Side-chain replacements in a minibinder against a peptidase C39-like protein

The target was a peptidase C39-like domain-containing protein from Oscillospiraceae.

Target sequence: MSLIPSHNFKHNQAIPSPEGLINGQSLGTVSGMKFGLSTVSYSGCEVIAVYNALLLRSRRTDFVTVARYMERFRVMLGFWGTNFLSLGHCLRHFGIRAKRIRSKQKMRAALAEDQVCLYVFWVGKRFRSPVHTVCMRKAGEGRILVWNAYNRCGHVINVPEDDYLRRHMIFGYITEKPAADDGGKSYGV

Starting minibinder sequence: MNFTQEEMGAIQILDGADQVGISKKEAKKIADDLMKTIKKAKKKGDSLEEIKKKAGKKVDKHADKNDMSDDDRYALLDNAEFAGFIVYN

Predicted structure:
């Protein structure tokens, strides 16, 4: 069994864990945390997006715990982050069901219903640029909140939905609100 | 890094197999078997879906043999399918 996840877990536990939503993967306490042979700063956007979604769905799980579990799905030793096809499985492991979607139309419908969503997209040209993953939610009519919108964005942004969704979508995930009496159970470790 | 697609696939599978609670020796055996399956299927002209199906059957056999947890089995499957995608393209 690889020692990388256990080593990273020990290293990351020594860093103050965030208590709230995370913005700016290249900023603050999470930037120096390890993931695979890489750092959260370089390739941690999927871990942050899962953590933020769990928090918004009242299933907050300690960030270091989320990162340790998601080591299972690291790509190219962590240098390429996490396999974005497994984000629904990761959310479900921590108690939040999610539906993967491929259309912006379904994303707009979910956002209009004030759902907590993940958005996976090419930062620039398709197939020739980094992939980024964000957590987002309705902010108002035609507007959305986006957490960790880019690597050095230290605050949530409030932007027109159409402007942000102009990006080249790969996938989206629509999280489901947990059952009201599902509470109190510990999800993942 | 300048790795061939096959080298990247092999890295991905070995890394994934090494993370599912088994010995390093068994992880290498699994990684070699999965990589052999993927390479043979590609050489045969199989589609990506056919490659994923063949790799998945091998994952199931190895997961059963090693009494893998559902999470470990899913992780191994995910890594094998992604390696198949890397090698296919």
């Amino acid at each position: 069994m690889s020692l990388i996840p256990s080593h990273n877990f020990k290293h990351n536990q020594a860093i103050p864990s965030p208590e709230g939503l995370i913005n700016g993967q290249s900023l603050g306490t999470v930037s120096g945390m390890k993931f695979g042979l890489s750092t959260v700063s370089y390739s941690g956007c999927e871990v942050i997006a899962v953590y933020n979604a769990l928090l918004l769905r009242s299933r907050r799980t300690d960030f270091v715990t989320v990162a340790r579990y998601m080591e299972r799905f690291r790509v190219m030793l962590g240098f390429w982050g996490t396999n974005f096809l497994s984000l629904g499985h990761c959310l479900r492991h921590f108690g939040i069901r999610a539906k993967r979607i491929r259309s912006k139309q379904k994303m707009r419908a979910a956002l209009a219903e004030d759902q907590v969503c993940l958005y996976v997209f090419w930062v620039g040209k398709r197939f020739r640029s980094p992939v980024h993953t964000v957590c987002m939610r309705k902010a108002g009519e035609g507007r959305i909140l986006v957490w960790n919108a880019y690597n050095r964005c230290g605050h949530v942004i409030n932007v027109p939905e159409d402007d942000y969704l102009r990006r080249h979508m790969i996938f989206g995930y629509i999280t489901e609100k947990p059952a009201a009496d599902d509470g109190g159970k510990s999800y993942g470790v | 890094m300048n790795f061939t697609q096959e080298e990247m696939g092999a890295i991905q599978i070995l890394d994934g197999a090494d993370q599912v609670g088994i010995s390093k020796k068994e992880a290498k055996k699994i990684a070699d078997d999965l990589m052999k399956t993927i390479k043979k299927a590609k050489k045969k002209g199989d589609s990506l879906e056919e490659i994923k199906k063949k790799a998945g059957k091998k994952v199931d056999k190895h997961a059963d043999k090693n009494d893998m947890s559902d999470d470990d089995r899913y992780a191994l499957l995910d890594n094998a399918e992604f390696a198949g995608f890397i090698v296919y393209n």

All structures and binding outcomes described here were computed predictions rather than experimental measurements.

The first variant, Q19I+A75F, was strongly disfavored by the calculation relative to the starting design. In the binder, Gln19 of helix 1 had hydrogen-bonded to target Arg74, and Ala75 of helix 4 had rested against target Phe73. The variant could not be placed reliably, so a lost hydrogen bond and crowding by the new ring were only possible causes.

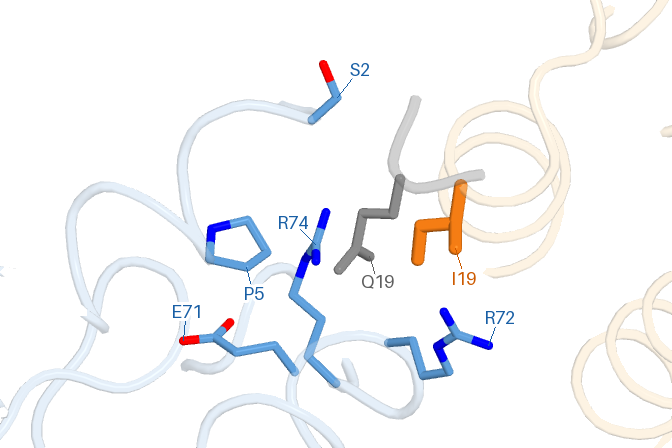
Q19I near target Glu71, Arg72 and Arg74, with the old side chain gray, the new one orange and target residues blue. Dashes in these pictures mark polar contacts in a single prediction; the description keeps to bonds found in a majority of the models.

K24F+D72Y+N79Q came out far behind in the prediction. Binder Lys24 and Asp72 had only grazed the target, whereas Asn79 in helix 4 had hydrogen-bonded to the backbone of target Arg72. A longer amide might have missed that bond, but no dependable complex emerged to show it.

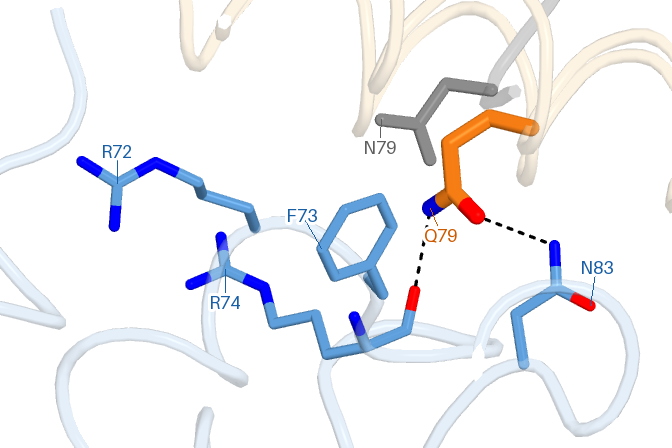
N79Q beside target Arg72, Phe73, Arg74 and Asn83.

D72W+N79W was also far inferior by the score. Two bulky indoles in helix 4 replaced small polar groups, including the amide bonded to target Arg72, and the binding mode became uncertain. Both variants lacking Asn79 had thus fared badly, although neither isolated its role.

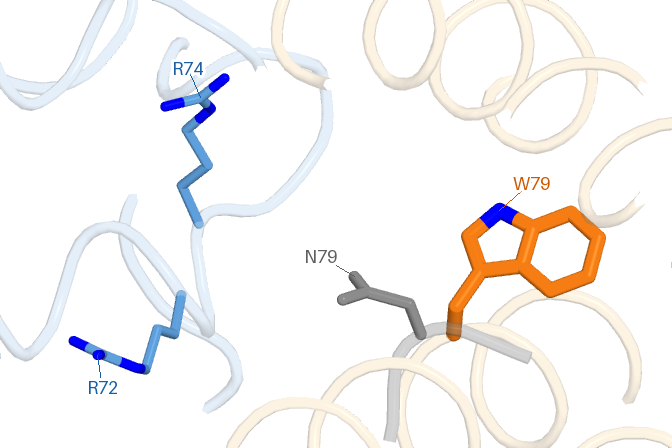
N79W laid onto the earlier design's pose, near target Arg72 and Arg74.

The calculation disfavored M8N+Y74L+D78T. Binder Met8 had lain against target Met76 and Trp80, binder Tyr74 against target Phe73 and His89, and binder Asp78 against target Phe73, with a hydrogen bond to Asn83. No trustworthy arrangement was found; reduced nonpolar coverage was one plausible reason.

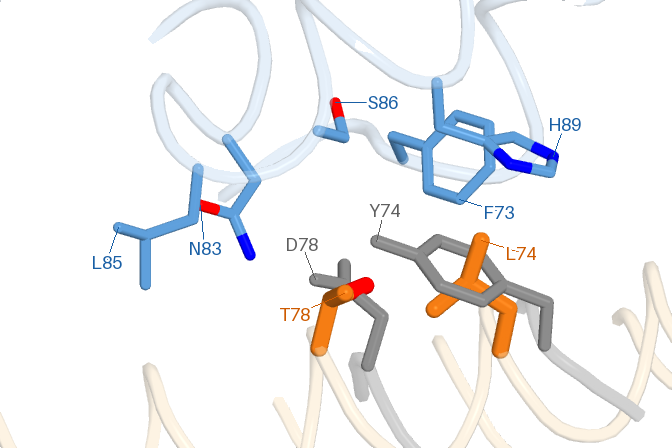
D78T and Y74L among target Phe73, Asn83, Leu85 and His89.

E6D+D15Q+D78L came out ahead in the prediction and replaced the starting design as the current lead. In helix 1, Gln15 exchanged the aspartate's salt bridge to target Arg74 for hydrogen bonds to the backbone of Arg74 and Leu77. In helix 4, Leu78 gave up the bond to target Asn83 but nestled against Phe73, Leu85 and Ser86, a largely nonpolar patch that probably suited leucine better than a carboxylate. Binder position 6 made no lasting contact, and Asn79 lost its backbone bond. The three contributions could not be separated.

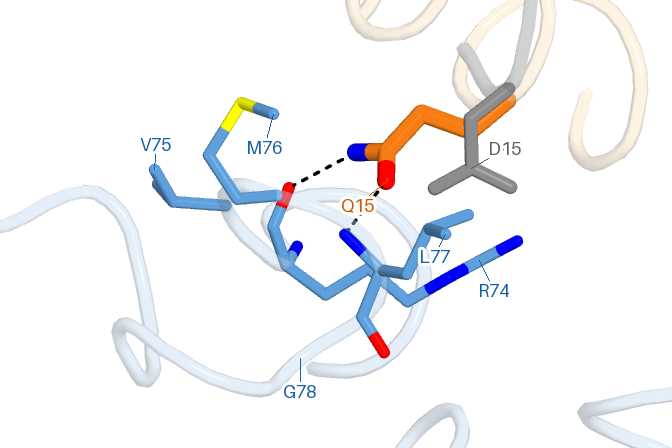
D15Q alongside target Arg74 through Gly78.

Against this new lead, A75Q+F82M was heavily disfavored. In helix 4, Ala75 had touched target Arg72 and Phe73, and Phe82 had covered target Val75 and Trp80. Glutamine may have been too long or polar for the alanine's place, but without a credible model the cause stayed open.

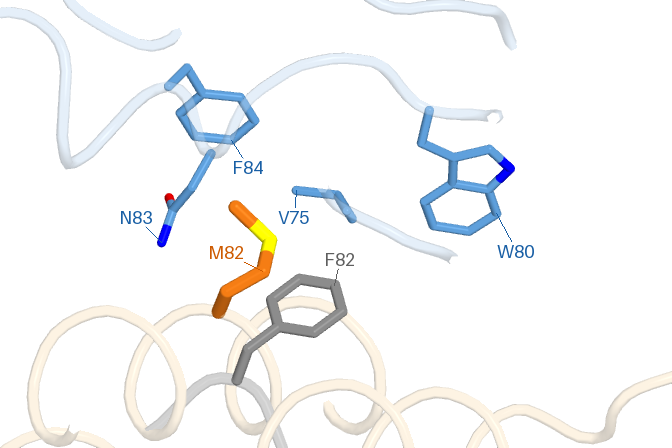
F82M near target Val75, Trp80, Asn83 and Phe84.

Q15D+K52F+F82M was inferior by the score. Binder Asp15 recovered the salt bridge to target Arg74, and binder Met82 kept contact with target Val75 while trading Trp80 for Asn83 and Phe84. Phe52 in helix 3 reached target Leu85, where the lysine had had no steady partner. Meanwhile binder Tyr74 lost its hold on target Phe73 and Leu85, suggesting that the new contacts came at the expense of established ones.

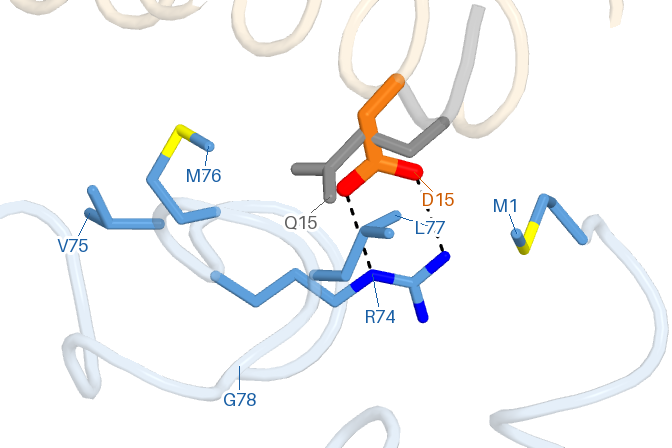
Q15D with target Met1 and Arg74 through Gly78.

Q12V+D18I+A75M fell behind in the prediction. Binder Gln12 had hydrogen-bonded to the backbone of target Arg74 and Met76, which a valine side chain cannot do. Binder Asp18 had engaged target Ser2 and Arg74, whereas isoleucine found no stable partner. Binder Met75 kept the alanine's neighbors, but the binder as a whole shifted, perhaps because helix 1 had lost polar anchors.

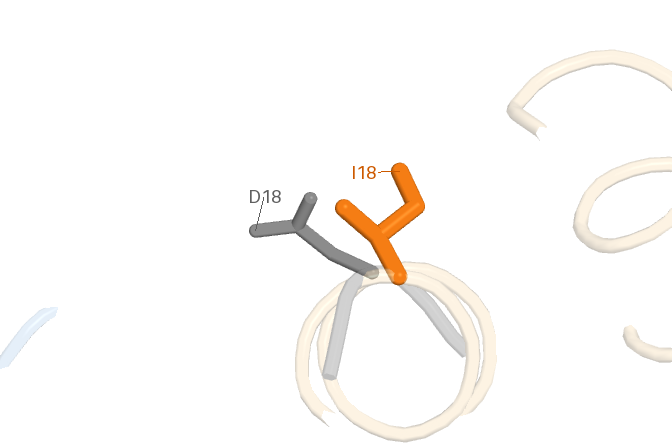
D18I, with the old binder laid onto the new pose and no target residue close enough to draw.

Q12M+L78A was disfavored by the calculation. Binder Met12 lay against target Val75 and Met76 without the glutamine's hydrogen bonds. Binder Ala78 bonded to target Asn83 through its backbone but left the leucine's patch around Phe73 uncovered. The binder moved again, consistent with a looser modelled grip by both helices.

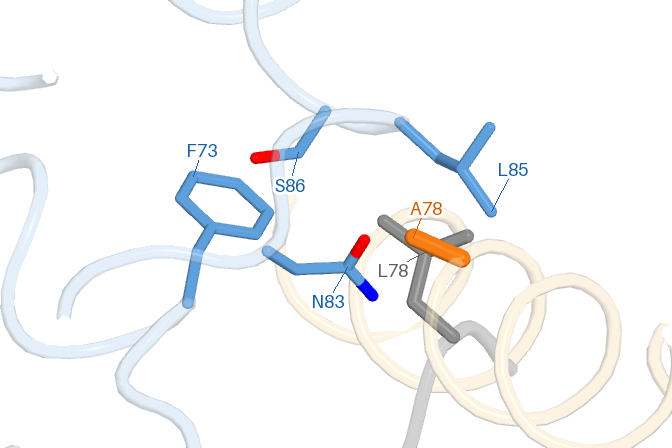
L78A facing target Phe73, Asn83, Leu85 and Ser86.

Q15D+Y74L came out about level with the current lead, which was retained. Binder Asp15 again paired with target Arg74, while binder Leu74 preserved contact with target Phe73 and His89 but lacked the tyrosine's bond to the Leu85 backbone. Either both replacements mattered little or their effects cancelled.

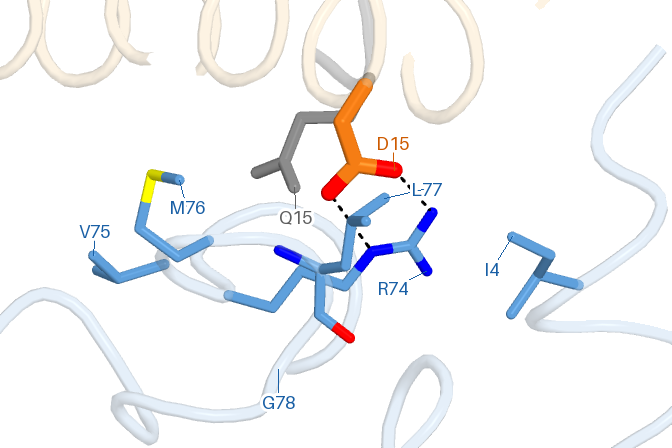
Q15D near target Ile4 and Arg74 through Gly78.

By the score, I11V+K24R was inferior. Val11 in helix 1 still touched target Leu77, and Arg24 in helix 2 added a hydrogen bond to target Ser2. These contacts did not explain the decline, though valine offers less nonpolar surface than isoleucine.

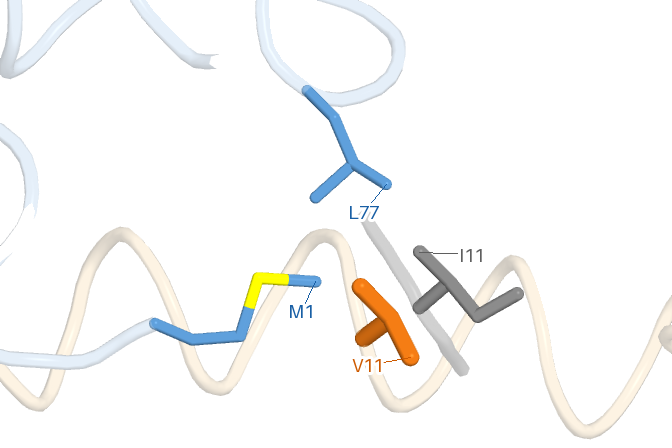
I11V beside target Met1 and Leu77.

M8R+Q12Y came out far behind in the prediction. It put a charge where binder Met8 had met the nonpolar target Met76, and a large ring where binder Gln12 had bonded to the target backbone. Either could have disturbed helix 1, but the modelled complex was too uncertain to tell.

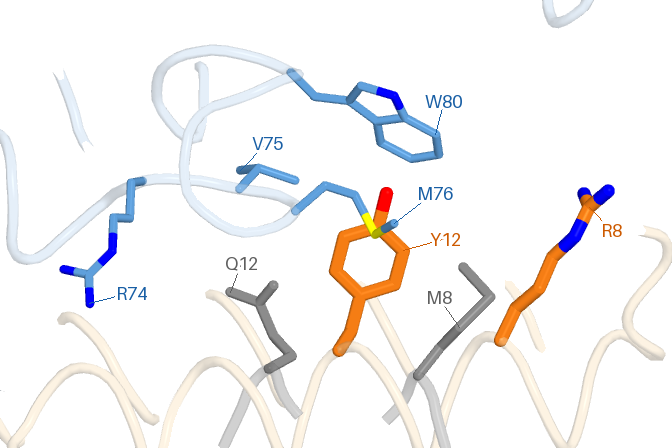
Q12Y and M8R near target Arg74, Val75, Met76 and Trp80.

The calculation strongly disfavored K24E+D71E. Binder Lys24 had made no persistent contact, while Asp71 in helix 4 had hydrogen-bonded to target Tyr69 and His89. With no reliable placement, the charge reversal and the lengthened acid could not be told apart as causes.

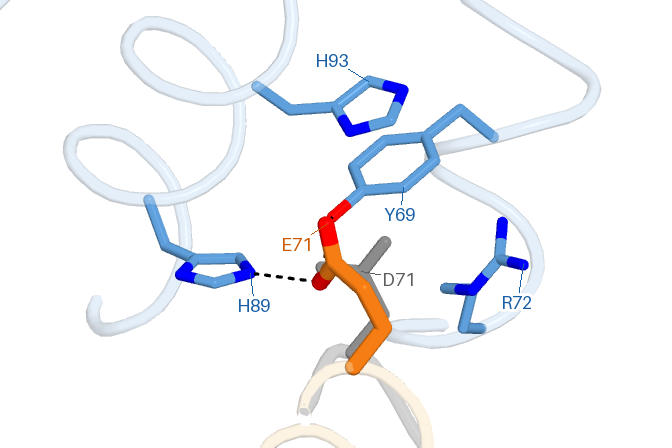
D71E among target Tyr69, Arg72, His89 and His93.

Q15D+F82M was far superior by the score and became the current lead. Binder Asp15 swapped the glutamine's backbone bonds for the salt bridge to target Arg74, and the flexible Met82 stayed on target Val75 while releasing Trp80. Binder Ile11 and Gln12 gained contacts with target Met76 and Val75, respectively, suggesting a closer fit of helix 1. Neither replacement had been tested alone. However, the disfavored Q15D+K52F+F82M differed only by K52F, which marked Phe52 as harmful in that setting.

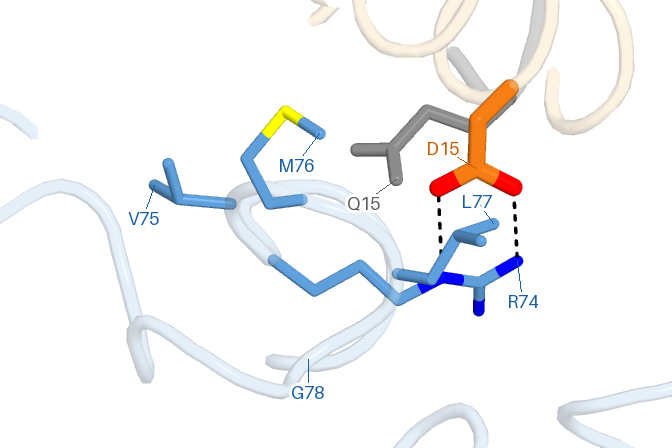
Q15D beside target Arg74, Val75, Met76 and Leu77.

K24L+D71F+Y74D trailed the new lead by a wide margin in the prediction. Binder Phe71 touched target Tyr69, Arg72 and His89 but could not reproduce the acid's hydrogen bonds. Binder Asp74 lost target Phe73 and only brushed His89, and binder Leu24 had no steady partner. Exchanging the acidic and aromatic characters of the two helix 4 sites probably mismatched both.

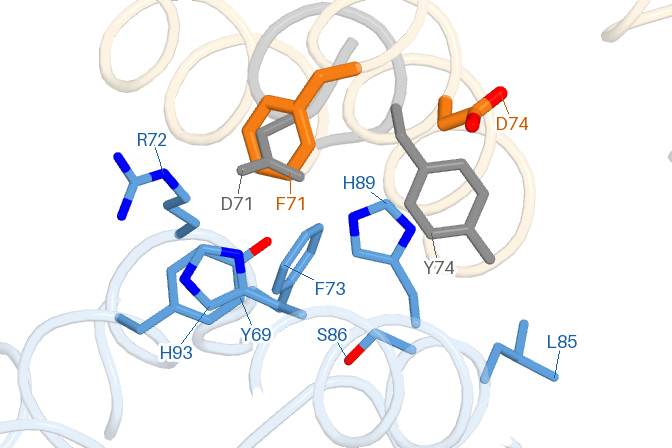
D71F and Y74D facing target Tyr69, Arg72, Phe73 and His89.

D71E+A75V was favored by the calculation and carried forward. The longer binder Glu71 kept the hydrogen bonds to target Tyr69 and His89 and added a salt bridge to Arg72. Binder Val75 placed slightly more nonpolar bulk against target Arg72 and Phe73. Together these apparently outweighed hydrogen bonds lost by binder Gln19 and Tyr74. The earlier result for K24E+D71E therefore probably reflected K24E or the different surrounding sequence.

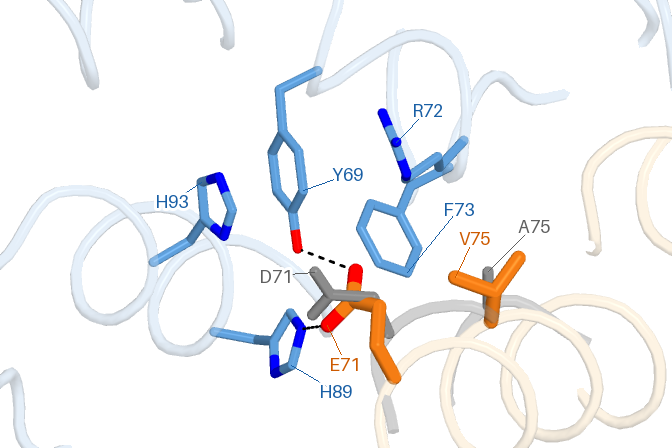
D71E and A75V near target Tyr69, Arg72, Phe73 and His89.

E49D+K52F proved far inferior by the score. Both helix 3 positions acquired partners, Asp49 forming a salt bridge with target Arg102 and Phe52 meeting target Leu85. However, binder Ile11 and Asp15 lost target Leu77, suggesting that engaging helix 3 unsettled helix 1.

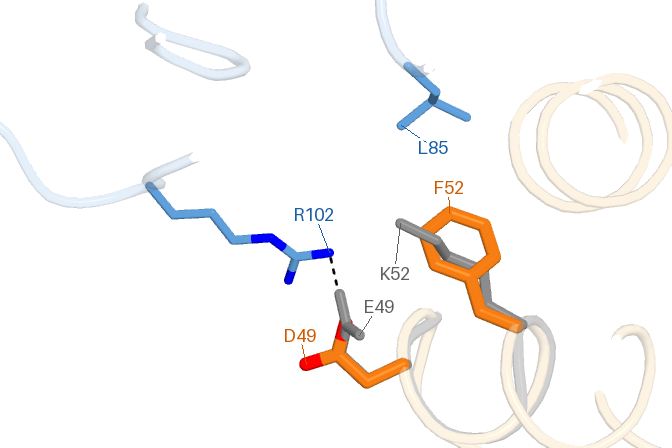
K52F and E49D near target Leu85 and Arg102, with the old binder laid onto the new pose.

The best design overall carried E6D+D71E+A75V+D78L+F82M, with position 15 returned to aspartate. It came out far ahead of the start in the prediction, and its interface was modelled with confidence.

Final sequence: MNFTQDEMGAIQILDGADQVGISKKEAKKIADDLMKTIKKAKKKGDSLEEIKKKAGKKVDKHADKNDMSDEDRYVLLLNAEMAGFIVYN

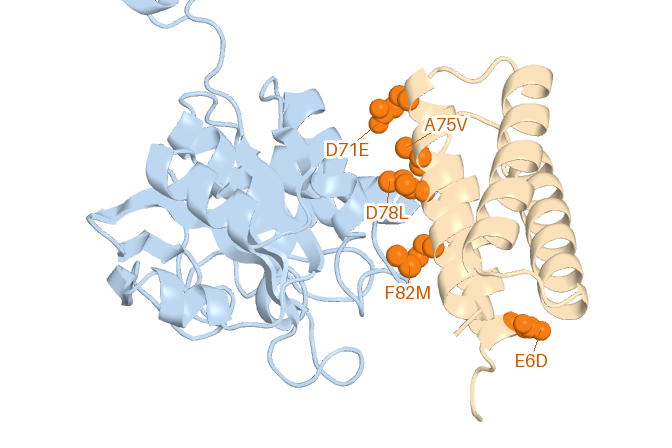
The final complex, with the target pale blue, the binder pale orange and side chains that differ from the start as orange spheres.

Taken together, the predictions favored a binder that held the target's Tyr69 to His89 stretch with helices 1 and 4. On helix 1, this meant nonpolar Met8 and Ile11 against target Met76, Leu77 and Trp80, an amide at position 12 for the loop backbone, and aspartate at 15 for target Arg74, although glutamine also served there. Binder Asp18 and Gln19 added hydrogen bonds to the target backbone at Ser2 and Glu71.

On helix 4, the preferred pattern was an acid at 71 for target Tyr69, His89 and Arg72, tyrosine or possibly leucine at 74, and a compact nonpolar residue at 75 with leucine at 78 around target Phe73. Binder Asn79 bonded to the backbone of target Arg72, while binder Met82 and Ile86 covered target Val75, Met76 and Trp80. Although the evidence came from combined replacements, the calculation generally disfavored exchanging the polar anchors for hydrophobic groups, placing charges at binder positions 8 or 74, putting long or bulky side chains at 75, and adding phenylalanine at 52.